Tuning a minibinder against a DEAD/DEAH box helicase

The target is a DEAD/DEAH box helicase from Enterobacterales, or possibly one domain of it.

Target sequence: MDNIFDYTFEAYQKCAHQLIIDEPVGRDLLIQLIENKDKYSRELDHVLADLIESAGFYPYLLKERLHISSSAQKIRFENNRSLNIEGKVFHDEQKYLLDLINSNKNVIASAPTSFGKSLLIEEIVASMKYKNILIIQPTLALLDETRKKLSRYLDKYK

Starting binder: DDELEEAVREAFRENDDPDEAARESMRLAEKIFPGSLIIVFVDPDEGADPDGVAVRLREKADPN

Co-folded model of the target and the binder:
Amino acid sequence: MDNIFDYTFEAYQKCAHQLIIDEPVGRDLLIQLIENKDKYSRELDHVLADLIESAGFYPYLLKERLHISSSAQKIRFENNRSLNIEGKVFHDEQKYLLDLINSNKNVIASAPTSFGKSLLIEEIVASMKYKNILIIQPTLALLDETRKKLSRYLDKYK
Amino acid sequence: DDELEEAVREAFRENDDPDEAARESMRLAEKIFPGSLIIVFVDPDEGADPDGVAVRLREKADPN
């Protein structure tokens, strides 16, 4: 072990504590823990999965091939799973926006490029819930990516 | 569709504040396409490019 104090259960405990008292610091620490997952004992992977779930970082559970074991955690994970796109799950901010849209509200979203706007749009189109969907985006490059993803649902829309 | 796209571009040209341009675009879209789901994305880290703004309309297939 390179550093017993940096790669032990106490590092996960510190992360959990910071997520409660200073969420931005806790999230930054959690990202560092995810990036260094391989330096920790694999027996601690379930603790990391619990931290990821508690922070609402559900895509990292899939990306890092971690699983959660409690029934309540599994229910919360399934609440963020895409209903219409196989094998995809939304983070909490995407889920919040999707819930607003599903309550039939027009939305202005201030979201950086890394937010995953294309996946959200793909889910809305795939749901077939809306007769007409009008999407206004700031750049042609983002729209081209969205068009490519939507093409597999073309037979569901005219 | 092209008419709304040009109106949205003009809104982003006339407003330095991307949030105000997005609100104007929403209002224009609601007027032209009432009853549609309208989604406007604004990237807070990038300025909107009026010439690069694109508008897409998707219609659900007629069940008949």

Every structure here, and every gain, loss or tie in binding, is a computational estimate rather than a measurement.

Step 1. The starting binder, our first incumbent, receives A29I and E59K. A29, in its second helix, grazes target L134 and I136, while loop residue E59 shares a backbone hydrogen bond with target K158. Would ordering this pair give me a better binder than I have now? Prediction: no, a worse one. The variant has no reliable placement on the target. Isoleucine may crowd a space that suits alanine, but the two changes cannot be judged separately.

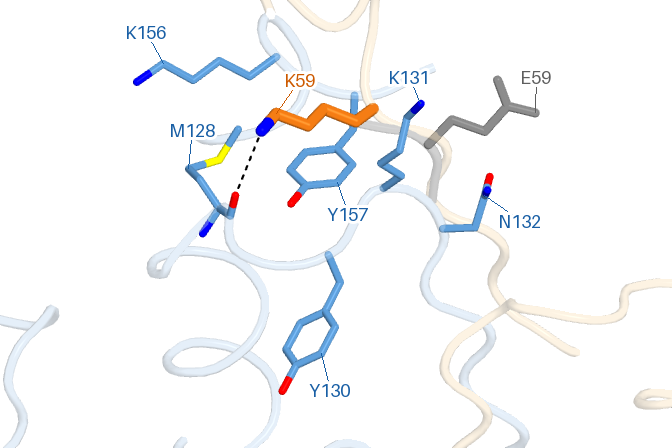
E59K near target M128, K131 and Y157, with the old side chain gray, the new one orange and target residues blue. Only one of the repeated predictions is pictured each time, with dashes for its possible hydrogen bonds; only those that persist from model to model count as bonds in the text.

Step 2. P44L and A61T alter the binder's loops. P44 rests against target A111 and P112, and A61 brushes target K156 through K158. Would these count as affinity-maturing changes? Prediction: no, they erode affinity. The modelled pose becomes uncertain. Proline restricts the backbone, so its loss may loosen the loop, though A61T could also be responsible.

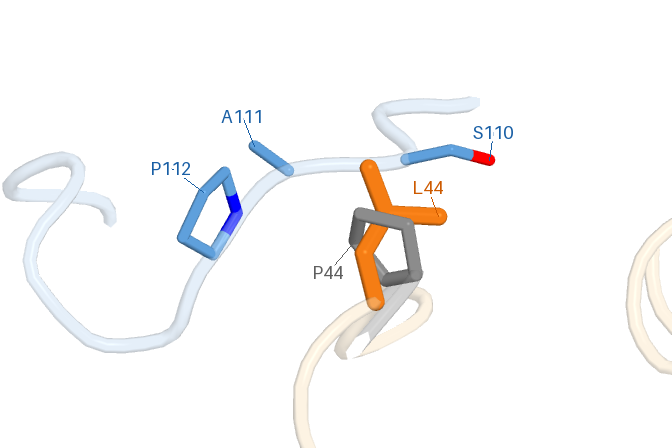
P44L with target S110, A111 and P112.

Step 3. S36A changes the loop leading into the binder's first strand, where serine leans on target N132. Does the S36A variant outperform the incumbent at binding? Prediction: yes, it outperforms, and becomes the incumbent. Alanine touches the same target residue, so the contacts do not explain the gain. The serine hydroxyl appears to be unnecessary here.

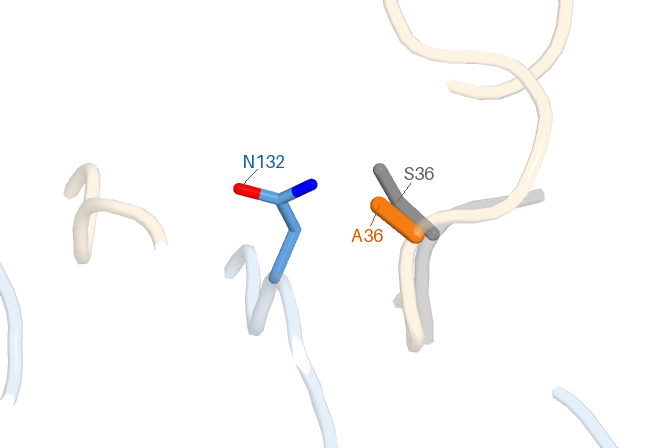
S36A beside target N132.

Step 4. Next come L37Y and D51E. Binder L37, in the first strand, sits against target I101 and Y130 and forms backbone hydrogen bonds with target N132 and L134. Loop residue D51 has no lasting partner on the target. Would ordering these changes get me a better binder? Prediction: no, a worse binder. No dependable pose emerges. A rigid aromatic ring may fit poorly at 37, although D51E is not ruled out.

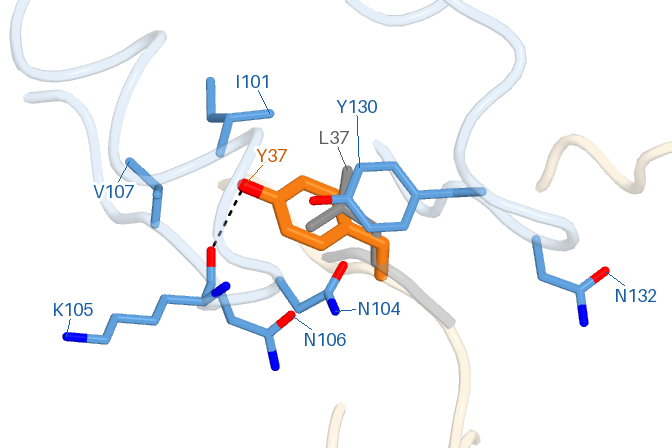
L37Y among target I101, K105, N106, Y130 and N132.

Step 5. I38A is paired with E46M. In the first strand, binder I38 lies against target N106 and L134, and its backbone bonds to target N106 and V107. Loop residue E46 makes no persistent contact. Would this pair mature affinity? Prediction: no, affinity falls. The model cannot settle on a binding position. Alanine would cover less of the target and favors strands less than isoleucine does, a plausible but unisolated cause.

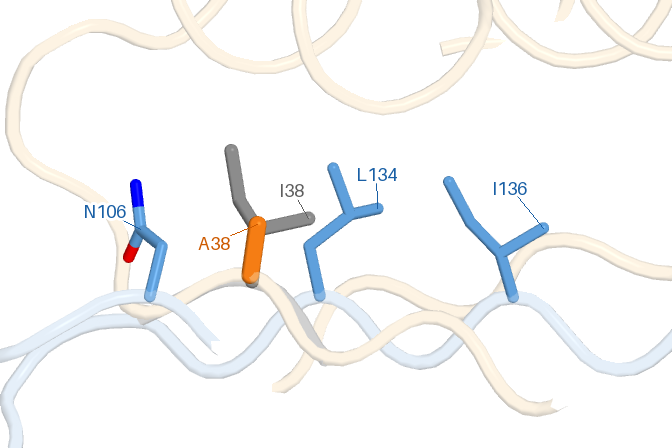
I38A with target N106, L134 and I136.

Step 6. V42S and V53T each replace a binder strand valine. V42 pairs through its backbone with target A109 and A111, and V53 touches target L140. Does this variant outperform the incumbent? Prediction: no, it underperforms by a wide margin. Its placement is unresolved. Both changes put a hydroxyl on a formerly nonpolar side chain, and serine may also weaken the first strand's pairing.

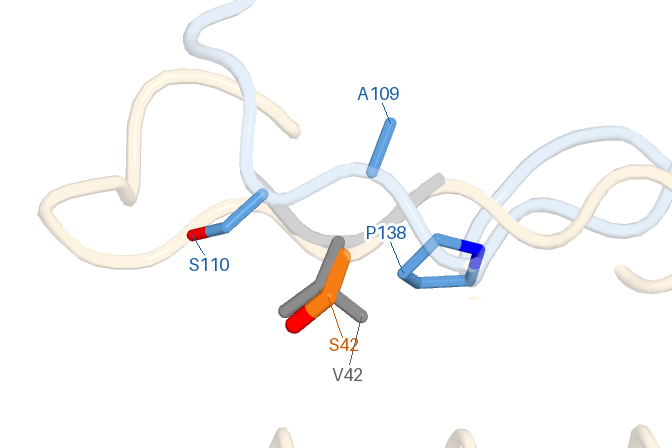
V42S near target A109, S110 and P138.

Step 7. Consider F33V with V55L. Binder loop residue F33 presses on target L134, while V55, in the second strand, only skims target L134 and I135. Would I get a better binder by ordering them? Prediction: yes, a better binder, and the new incumbent. V33 has no steady contact, but L55 reaches target I135 and L143 and forms a backbone bond with the former. Farther along, binder L57 meets target Y157, R58 bonds to target K158, and E59 takes over K60's backbone bond with target K131. Leucine's longer reach may reseat the strand, though F33V could contribute.

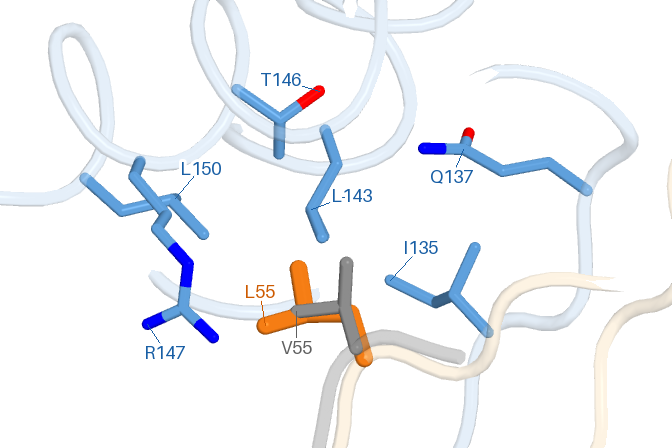
V55L with target I135, L143, T146 and R147.

Step 8. L37K arrives with V53G. Binder L37 still contacts target I101 and Y130, while V53 touches target L140 and L143 and pairs with the backbone of target Q137. Are these affinity-maturing changes? Prediction: yes, they mature affinity, and both carry forward. K37 keeps its strand pairing and its contact with target Y130, and adds hydrogen bonds to the backbone of target I101 and K105. G53 retains only the backbone bond, while binder F12 gains target P138. Lysine's flexible stem and amino tip seem suited to this partly greasy, partly polar site, but the credit belongs to the pair.

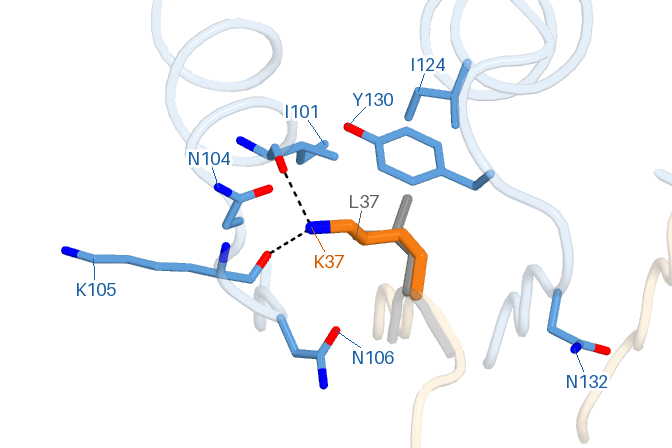
L37K among target I101, K105, Y130 and N132.

Step 9. I39V and E59S both shorten binder side chains. I39, in the first strand, nestles against target I101, I124 and I135, and E59 lies along target M128, K131 and Y157. Does the variant bind better than the incumbent? Prediction: no, they perform alike, so the incumbent stays. V39 loses target I124 and I135, and S59 loses target M128. Both keep their backbone bonds, and binder K60 gains a hydrogen bond to the backbone of target D155, which may explain why the trimming is tolerated.

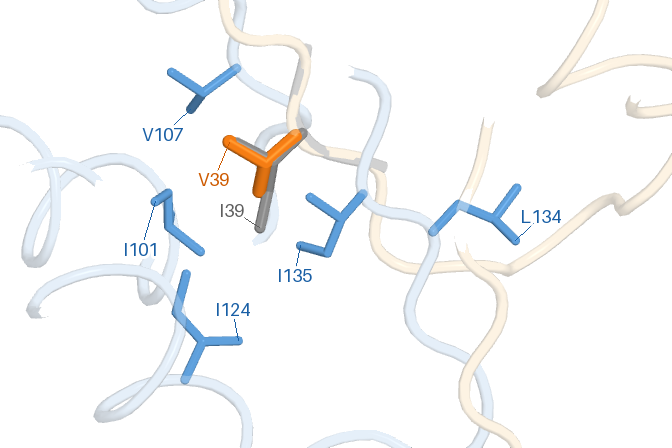
I39V with target I101, I124 and I135.

Step 10. Now take D49P and R58K. Binder loop residue D49 touches target T139. R58, in the second strand, rests on target K158 and pairs with its backbone. Would ordering this version give me a better binder? Prediction: no, a much worse one. P49 has no stable contact, binder D51 loses its backbone bond with target L140, and K58 merely grazes target P112, suggesting a shifted pose. Proline may distort the loop, or lysine may substitute poorly for arginine despite the shared charge.

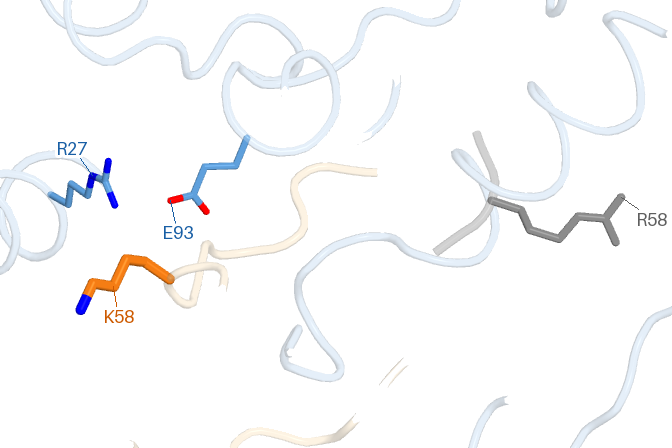
R58K with target R27 and E93, the old binder overlaid on the new pose.

Step 11. R58E, made alone, reverses the charge of the binder residue that lies against target K158. Would it be considered an affinity-maturing change? Prediction: no, it erodes affinity severely. No trustworthy pose remains. An acid beside a lysine sounds attractive, so that contact does not explain the loss. Arginine may provide something beyond this pairing, perhaps support for the binder's own fold.

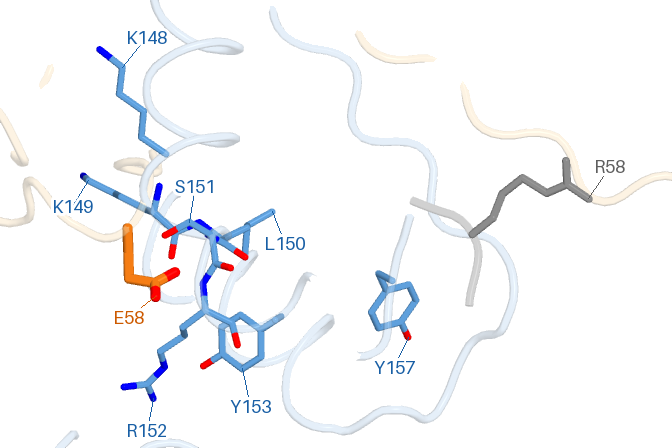
R58E with target K148 through Y153 and Y157, the variant overlaid on the earlier design's pose.

Step 12. I38R is combined with R58M. Binder I38 covers target N106 and L134, and R58 adjoins target K158. Does this variant outperform the incumbent at binding? Prediction: no, it underperforms. Both new residues keep their predecessors' contacts, but binder E30 loses its hydrogen bond to target N106, and V33 and A36 leave target L134. A charge beside that leucine may disturb the surrounding packing, though removing R58 could also be costly.

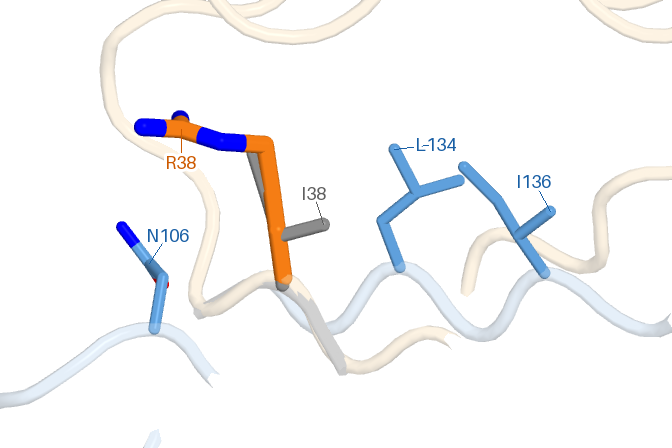
I38R with target N106, L134 and I136.

Step 13. K37W and G52H introduce rings. Binder K37 bonds to the backbone of target I101 and K105, and loop residue G52 to that of target P138. Would ordering them give me a better binder? Prediction: no, a far worse binder. W37 spreads over target I101, I124, Y130 and I133 but gives up the hydrogen bond to I101. H52 trades its backbone bond for contact with target Q137 and P138, and binder F12 loses target I136 and P138. The added bulk may pry neighboring contacts apart.

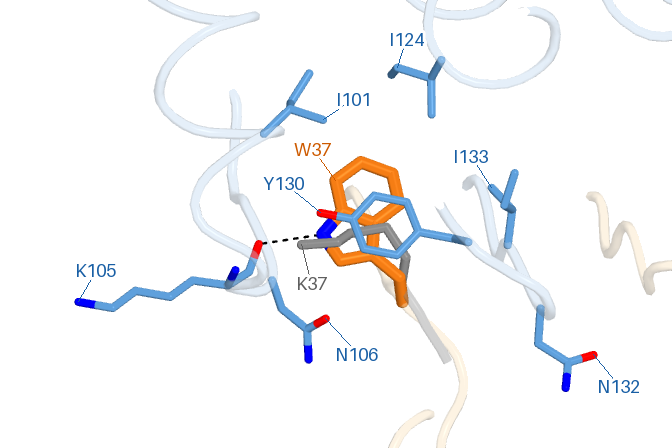
K37W among target I101, K105, I124, Y130 and I133.

Step 14. L57A shortens a residue of the binder's second strand that touches target Y157 and pairs with the backbone of target I133. Does this change mature affinity? Prediction: no, affinity drops sharply. The complex can no longer be modelled with confidence. Alanine can make the same backbone bond, so the leucine side chain probably matters as a hydrophobic anchor.

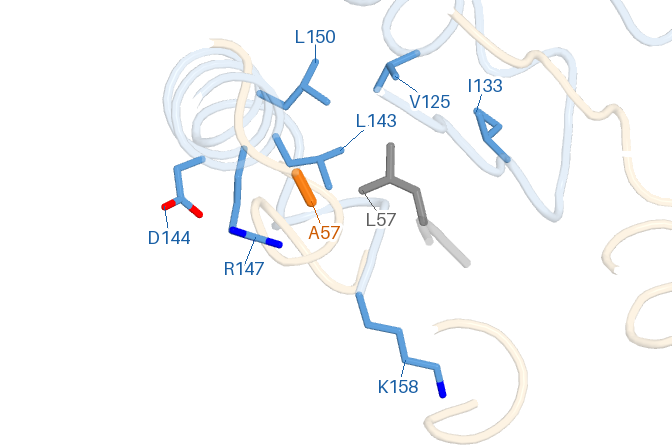
L57A near target V125, I133 and L150, the variant superimposed on the earlier design's pose.

Step 15. R56W and L57N alter neighbors in that strand. Binder R56 hydrogen-bonds to target N132 and lies against target L134, while L57 contacts target Y157. Does the variant outdo the incumbent at binding? Prediction: no, it falls far short. Its position on the target is unclear. Asparagine is close to leucine in size but polar, which fits a need for hydrophobic bulk at 57. The effect of R56W cannot be separated out.

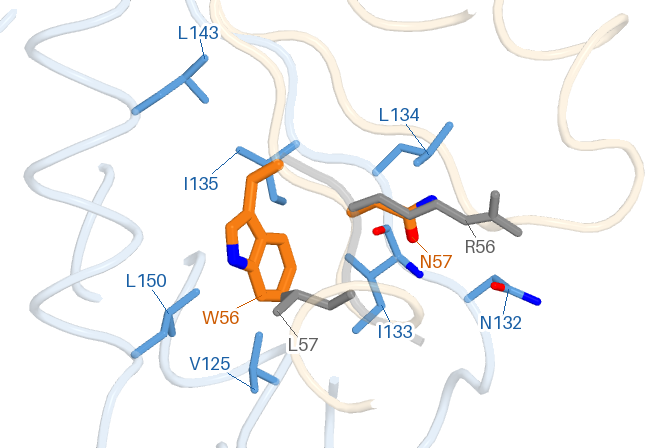
R56W and L57N near target N132 through I135, the variant placed on the earlier design's pose.

Step 16. F12W comes with V40A. F12, in the binder's first helix, rests on target I136 and P138. V40, in the first strand, touches target I108 and I136 and pairs with target V107 and A109. Would ordering these give me a better binder than I have now? Prediction: yes, a better binder, which becomes the incumbent. Both residues keep their partners. Binder R9 gains target L140 and K37 regains packing against target I101, while V8 leaves target I136. A larger ring and a smaller strand residue may fit together better around that isoleucine, though neither change is tested alone.

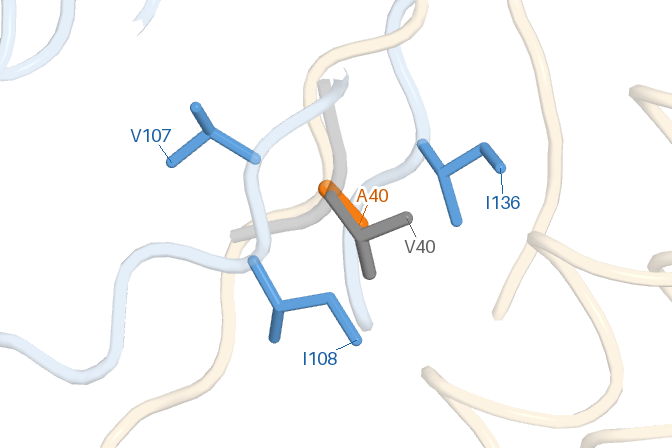
V40A with target V107, I108 and I136.

Step 17. D49S accompanies L57Q. Binder D49 touches target T139, and L57 sits against target Y157. Would these be considered affinity-maturing changes? Prediction: no, they erode affinity heavily. The model finds no convincing pose. Glutamine has length but a polar tip, again consistent with 57 needing a hydrophobic side chain, although D49S may add to the loss.

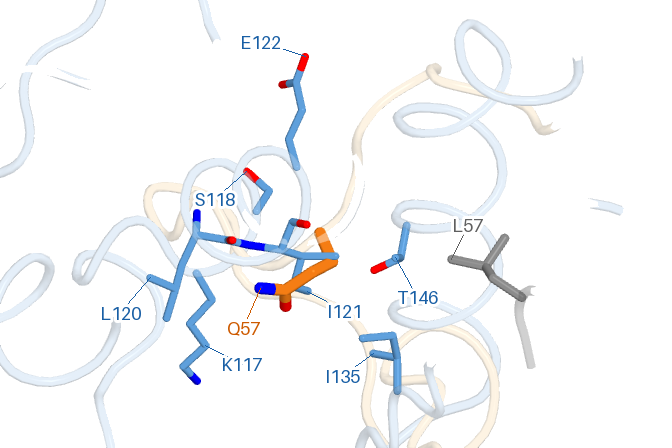
L57Q near target L120, I121 and I135, the variant overlaid on the earlier design's pose.

Step 18. F41A is joined by E59R. In the first strand, binder F41 contacts target A109, K117, I121 and I135, while E59 lies along target M128, K131 and Y157. Does this variant outperform the incumbent? Prediction: no, they bind about equally, and the incumbent stays. A41 keeps only target K117 and its backbone bond with target I136. R59 adds hydrogen bonds to the backbone of target M128 and K129, and binder D19 bonds to target S110. These gains may offset the lost packing, so the ring is not necessarily dispensable.

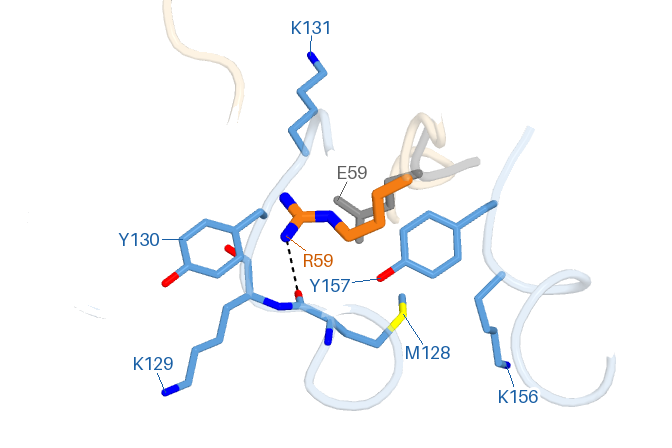
E59R with target M128, K129, K131 and Y157.

The best design overall comes from step 16 and carries F12W, F33V, S36A, L37K, V40A, V53G and V55L. It is predicted to bind far better than the starting binder, with a confidently modelled interface.

Final binder: DDELEEAVREAWRENDDPDEAARESMRLAEKIVPGAKIIAFVDPDEGADPDGGALRLREKADPN

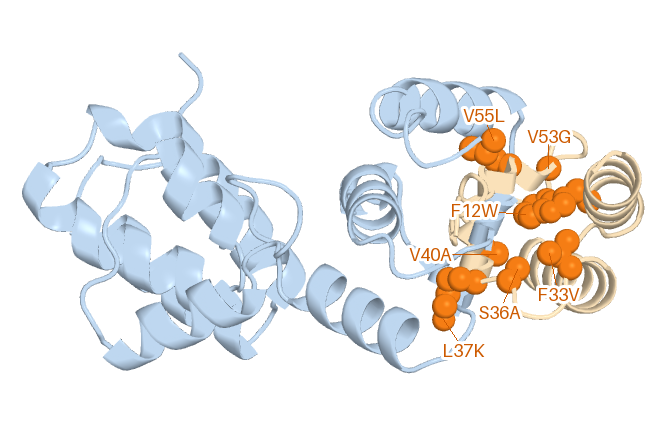
The final complex, with the target pale blue, the binder pale orange and side chains that differ from the start as orange spheres.

The predictions favor a binder whose strands pair with the target's backbone. Binder residues 37 to 42 bond with target V107 to A111 and N132 to I136, while residues 53 to 57 run along target I133 to Q137. The binder's helices cover target I108, L134, I136 and P138.

Changes made alone give the clearest guidance: leucine over alanine at binder position 57, arginine over glutamate at 58, and alanine over serine at 36. Paired changes suggest a flexible hydrogen-bond donor such as lysine at 37, isoleucine at 38, valine at 42 and leucine at 55. They also support tryptophan at 12 together with alanine at 40, and leaving glycine at 52 and 53. Position 59 looks more forgiving, and smaller residues at 39 or 41 each break even alongside a change there.

The modelled results argue against small or polar residues at binder position 57, against replacing R58 and, less certainly, against aromatic rings at 37 or 52. Extra contacts seem to help only when the backbone pairing and the packing around it survive.